Engineer: The target is type II restriction endonuclease subunit S, from bacteria.

Target sequence: MQWKEFYFADIFKEIKRGKRLIKDDQIQGKTPYVSSSAFNNGVDNFIDNYENVRKFSDCISLANSGSVGSAFFHSYEFIASDHVTQLIQPKFSKYIYLFLLPIIARLSEKYSFNREINDKRIKREKLLLPMDTKGNPNWQFMENYTRNIEYKKISNAVDYYQKKIK

Starting minibinder: MSKEELLLNFLKVYRDSKDPKEIIKAAKELIDADDDDDDDDDKEFLAVVLKDIITNYIVVNGKFPFK

Analyst: All structures and binding changes here are a computational model's predictions, not measurements.

Engineer: What happens with tryptophan in place of the binder's Asp41, in helix 3, and methionine in place of loop residue Gly62?

Analyst: This scores far below the start. Trp41 reaches the target's Phe46, and Met62 its Phe99, Pro102, Tyr145 and Ile149. But the binder's Val59 loses its backbone hydrogen bond to the target's Lys153, so the added bulk may unseat existing contacts.

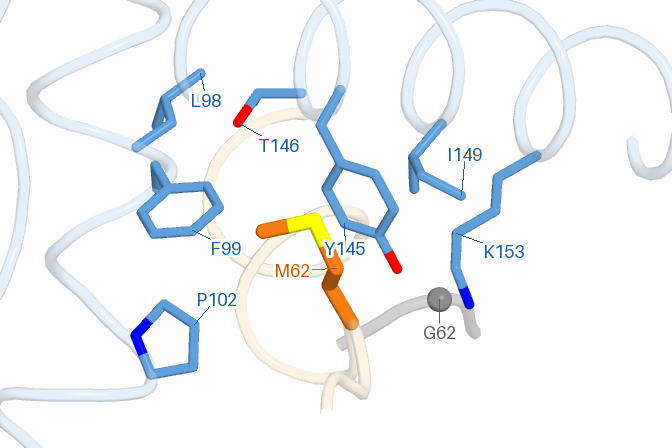
Methionine in place of Gly62 near the target's Phe99, Pro102 and Tyr145, with the old binder overlaid on the new pose (old side chain gray, new orange, target blue). Dashes in these pictures mark polar contacts in a single prediction; a bond that most other predictions lack is treated as absent in the text.

Engineer: And in helix 1, valine in place of Glu5 with glutamate in place of Arg15?

Analyst: Predicted binding weakens sharply, and no reliable placement emerges. Glu5 originally touches the target's Ile165, while Arg15 lies against its Tyr151 and hydrogen-bonds to Ser155. A shorter, acidic side chain may not reproduce arginine's contacts.

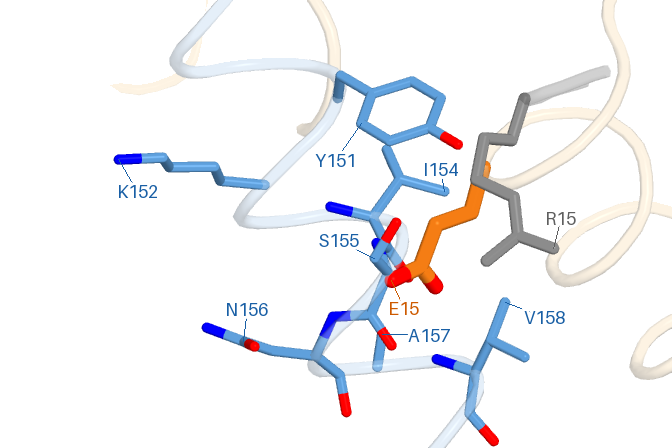
Glutamate in place of Arg15, overlaid on the earlier pose near the target's Tyr151 and Ser155.

Engineer: What about asparagine in place of Tyr14, tyrosine in place of Asp52, leucine in place of Ile53 and tryptophan in place of Phe64?

Analyst: The design scores far below the running best and cannot be docked convincingly. Tyr14's hydrogen bonds to the target's Lys94 and Glu150 are at stake, as are Asp52's to Ser75. Ile53's contact with the target's Asn40 and Phe64's with Tyr161 are exposed to change too, so no single cause stands out.

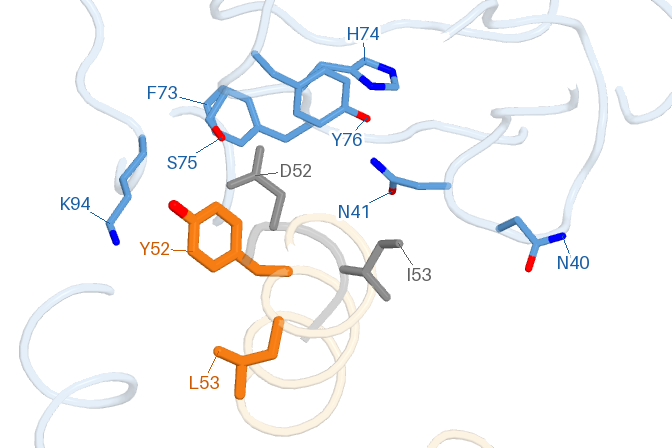
Tyrosine in place of Asp52 and leucine in place of Ile53, near the target's Asn40, Ser75 and Tyr76.

Engineer: Within helix 3, how does leucine in place of Ile53 fare with tyrosine in place of Val59?

Analyst: It is predicted to weaken binding greatly. Leu53 still meets the target's Asn40 and adds Asn41. Tyr59 hydrogen-bonds to the target's Thr146 and Glu150, but valine's backbone bond to Lys153 disappears. The new contacts leave so large a drop unexplained.

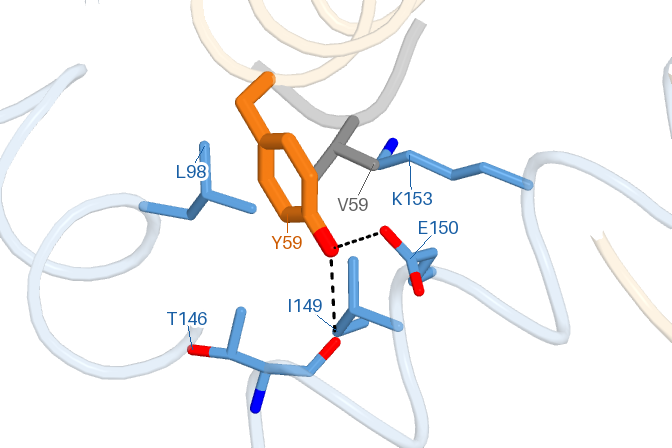
Tyrosine in place of Val59, among the target's Leu98, Thr146, Glu150 and Lys153.

Engineer: Suppose we put tryptophan in place of Glu5 and glutamate in place of Ile58?

Analyst: That lands far below the running best, without a dependable pose. In helix 3, Ile58 nestles against the target's Lys153, Ile154 and Ala157. Burying a charge there is probably costly, though Trp5 may contribute.

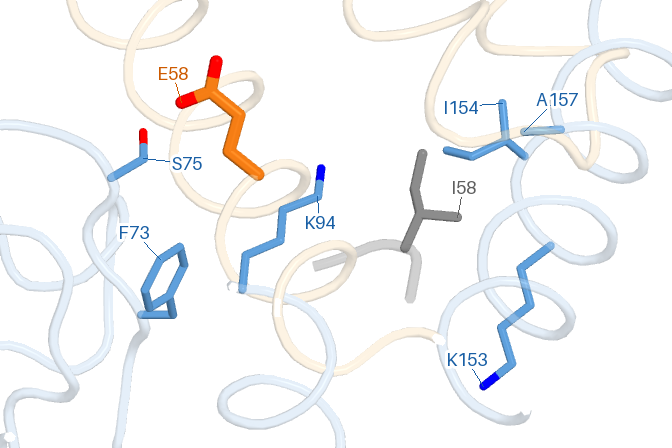
Glutamate in place of Ile58, overlaid on the earlier pose beside the target's Lys153, Ile154 and Ala157.

Engineer: And threonine in place of Val48 with arginine in place of Asp52, both in helix 3?

Analyst: Binding is predicted to weaken substantially. Both original residues rest against the target's Tyr76, yet neither replacement keeps a stable contact, and the binder shifts. Aspartate's compact carboxylate probably fits the target's Ser75 in a way that long, positive arginine cannot.

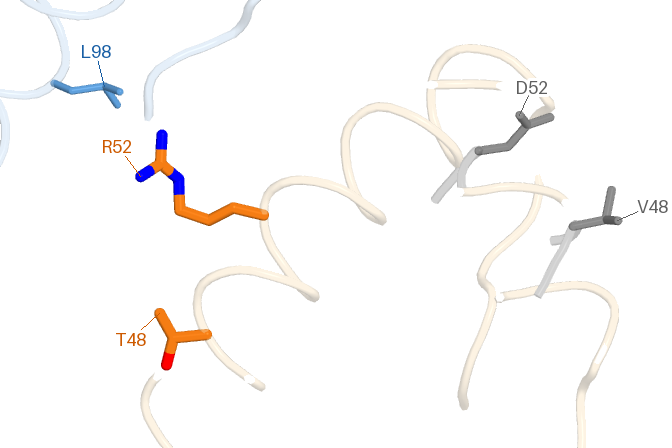
Arginine in place of Asp52 and threonine in place of Val48, with the target's Leu98 and the old binder overlaid on the new pose.

Engineer: At the binder's two ends, what about glutamine in place of Glu4 and aspartate in place of Lys67?

Analyst: This scores above the start, and both mutations enter the running best. Gln4 stays against the target's Lys164 and Ile165 but gives up glutamate's salt bridge. Where Lys67 had no lasting contact, Asp67 forms a salt bridge with that Lys164 and hydrogen-bonds to the target's Tyr160. Anchoring the tail plausibly helps, although neither mutation is tested alone.

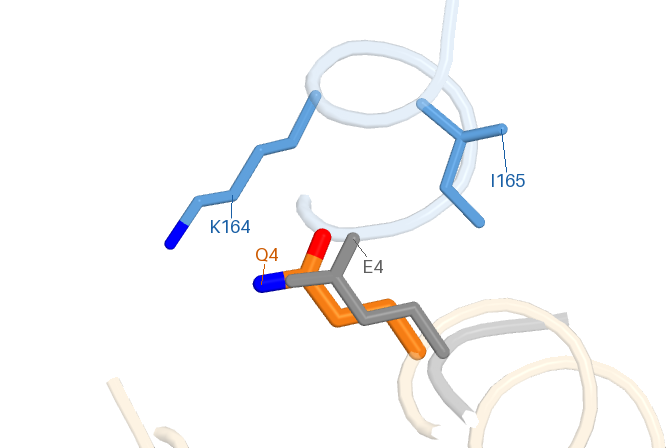
Glutamine in place of Glu4, beside the target's Lys164 and Ile165.

Engineer: Now asparagine in place of Ile53 and histidine in place of Asn56, in helix 3?

Analyst: The pair scores far below the running best. Asn53 only grazes the target's Asn41, where isoleucine contacted both Asn40 and Asn41. His56 meets the target's Leu101, giving up asparagine's hydrogen bond to the Phe73 backbone. The binder moves, and its Asp42 loses a salt bridge to the target's Lys30.

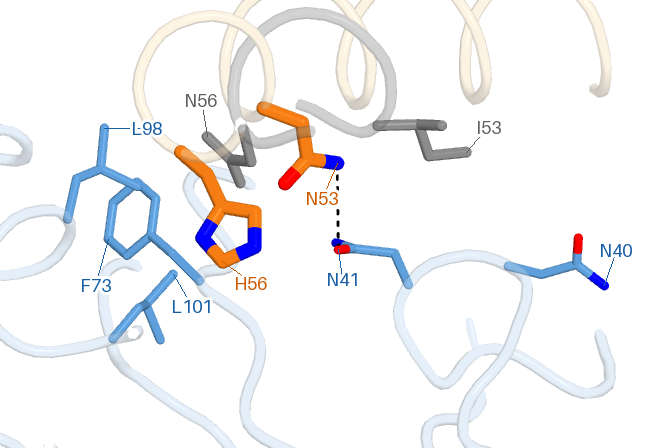
Asparagine in place of Ile53 and histidine in place of Asn56, near the target's Asn41, Phe73 and Leu101.

Engineer: What if those same mutations come with alanine in place of Phe45 and lysine in place of Leu46?

Analyst: Together they are predicted to strengthen binding, and all four join the running best. Ala45 and Lys46 both touch the target's Phe46, while the old ring's contact with Lys30 goes. Asn53 now hydrogen-bonds to the backbone of the target's Asn41, and His56 rests against its Phe72. Only positions 45 and 46 differ from the previous step, so changing them may let helix 3 settle where the polar pair fits.

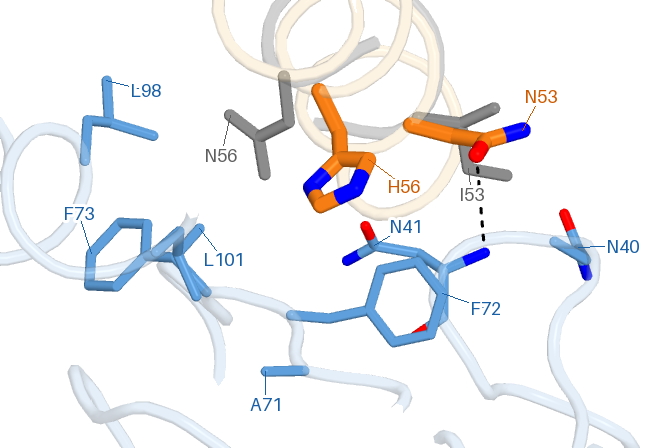
Asparagine in place of Ile53 and histidine in place of Asn56, near the target's Asn40, Asn41 and Phe72.

Engineer: How about glutamate in place of both Leu11 and Asp41, with leucine in place of both Val60 and Phe64?

Analyst: The result falls far below the running best, with no trustworthy pose. Leu11, in helix 1, sits against the target's Ile154, Ala157 and Tyr161, a greasy patch likely to disfavor charge. The leucines could also disturb Val60's fit with the target's Leu101 or Phe64's with Tyr160 and Tyr161.

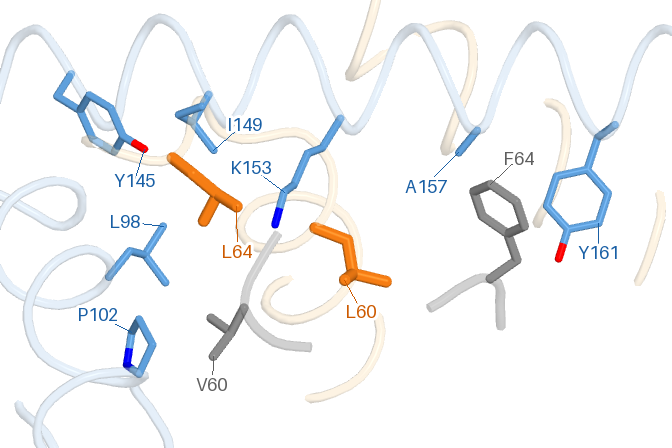
Leucine in place of Val60 and Phe64, overlaid on the earlier pose near the target's Leu98, Ala157 and Tyr161.

Engineer: And lysine in place of both Val48 and Phe64?

Analyst: Predicted binding is essentially unchanged, so the running best stays. Lys48 keeps the target's Tyr76, and Lys64 keeps its Tyr160 and Tyr161 while losing Ala157. Lysine's hydrocarbon stem can presumably lie along these rings with its charge in water.

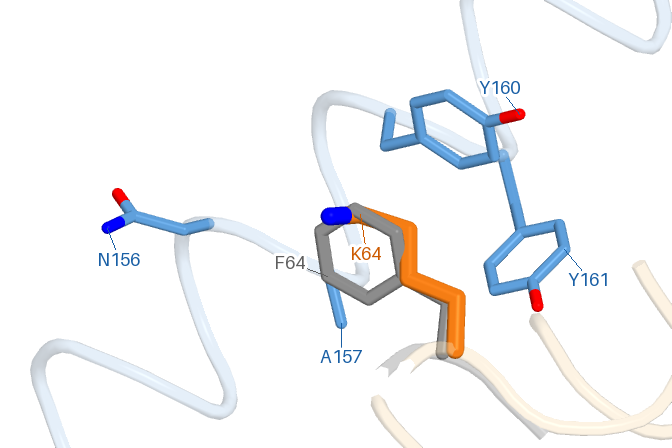
Lysine in place of Phe64, beside the target's Tyr160 and Tyr161.

Engineer: What about glutamate in place of Tyr14 and methionine in place of Phe64?

Analyst: That scores below the running best. Met64 retains phenylalanine's partners, but Glu14 loses tyrosine's hydrogen bonds and brings a negative charge near the target's Glu150. Repulsion there is a likely contributor.

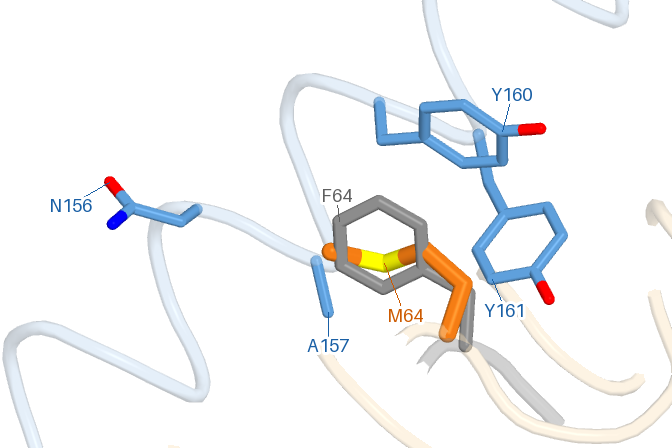
Methionine in place of Phe64, beside the target's Ala157, Tyr160 and Tyr161.

Engineer: Suppose we use glutamate in place of both Gln4 and Asp41, and isoleucine in place of both Asn53 and Thr55?

Analyst: It scores about level and is not carried forward. Glu4 regains its salt bridge to the target's Lys164, and Glu41 reaches Lys30. Ile53 loses the hydrogen bond to the target's Asn41, while position 55 stays peripheral. Gains and losses may cancel.

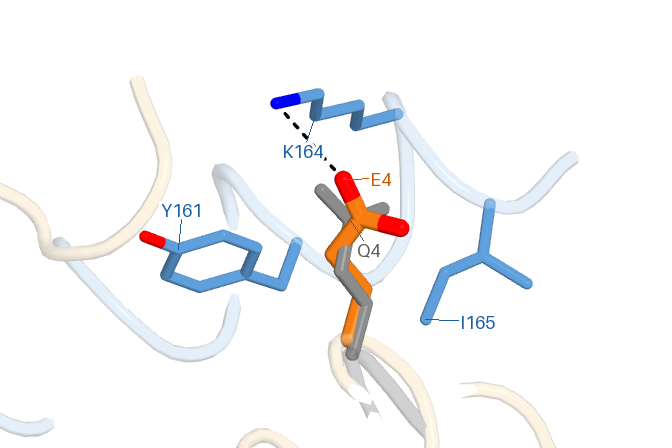
Glutamate in place of Gln4, near the target's Tyr161, Lys164 and Ile165.

Engineer: And glutamate in place of Asp41 with valine in place of Ile58?

Analyst: There is little predicted change, and the running best holds. The longer Glu41 forms a salt bridge with the target's Lys30. Smaller Val58 keeps the target's Lys153 and Ile154 but loses Ala157, and the binder's Val59 drops its backbone hydrogen bond.

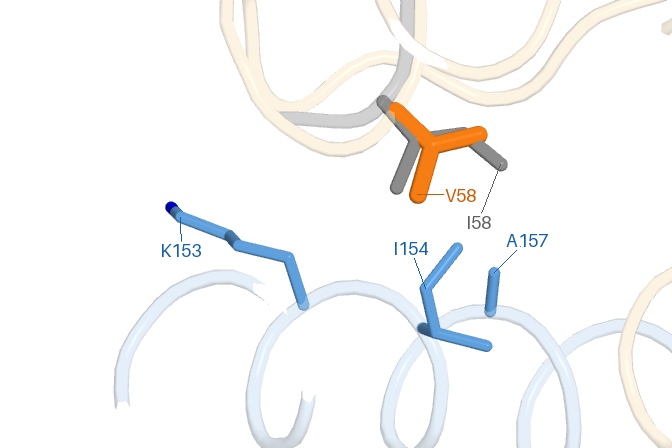
Valine in place of Ile58, beside the target's Lys153, Ile154 and Ala157.

Engineer: What of phenylalanine in place of Glu5, Tyr14 and Val60, plus glutamate in place of Ala45?

Analyst: This set is predicted to weaken binding. Phe5 keeps the target's Ile165, Glu45 adds Lys30, and Phe60 adds Pro102. However, Phe14 lacks the hydroxyl for bonding to the target's Lys94 and Glu150, and the binder's Pro65 loses its backbone hydrogen bond to the target's Tyr161. Those losses may outweigh the extra packing.

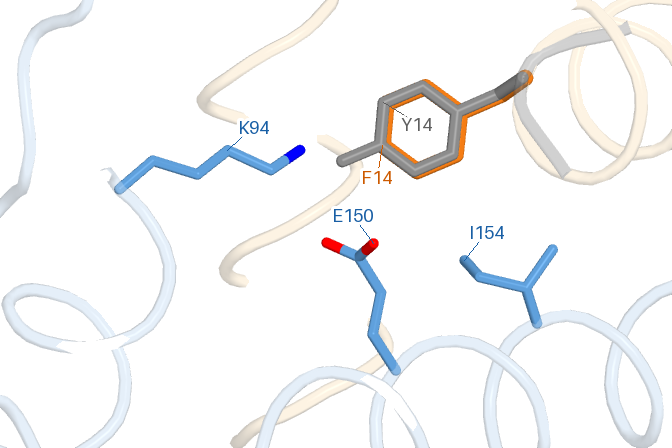
Phenylalanine in place of Tyr14, near the target's Lys94, Glu150 and Ile154.

Engineer: And leucine in place of Ala33, in helix 2, with glutamate in place of Asp41?

Analyst: The design scores about the same, so neither is kept. Position 33 stays off the interface. Glu41 again pairs with the target's Lys30, suggesting that this salt bridge adds little.

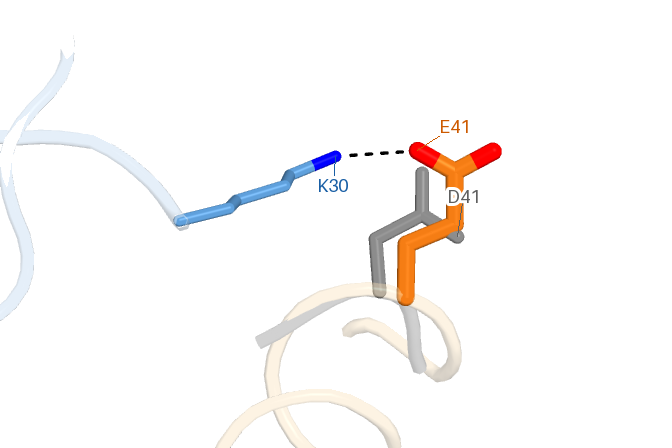
Glutamate in place of Asp41, beside the target's Lys30.

Engineer: Which design comes out best overall?

Analyst: The one carrying Gln4, Ala45, Lys46, Asn53, His56 and Asp67. It scores above the start, with a confidently predicted interface.

Final sequence: MSKQELLLNFLKVYRDSKDPKEIIKAAKELIDADDDDDDDDDKEAKAVVLKDNITHYIVVNGKFPFD

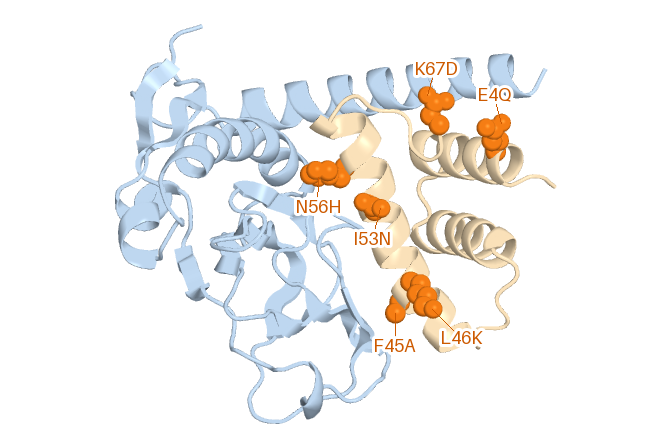
The final complex, with the target pale blue, the binder pale orange and side chains that differ from the start as orange spheres.

Engineer: So what does this target want from a binder?

Analyst: The predictions favor nonpolar side chains at binder positions 8, 11 and 58, against the target helix running through Ile154, Ala157 and Tyr161, and at 49, against its Phe46 and Tyr76. They favor keeping the binder's hydrogen-bonding Tyr14, Arg15 and Asp52, and an acidic residue at 67 facing the target's Lys164. The binder's Asn53 and His56 are favored in company with Ala45 and Lys46, while positions 48 and 64 tolerate lysine.

Designs score lower with acid at binder positions 11, 14, 15 or 58, or bulkier residues at 52, 59, 60 or 62. Those mutations all come with others, so each is a caution rather than an established cause.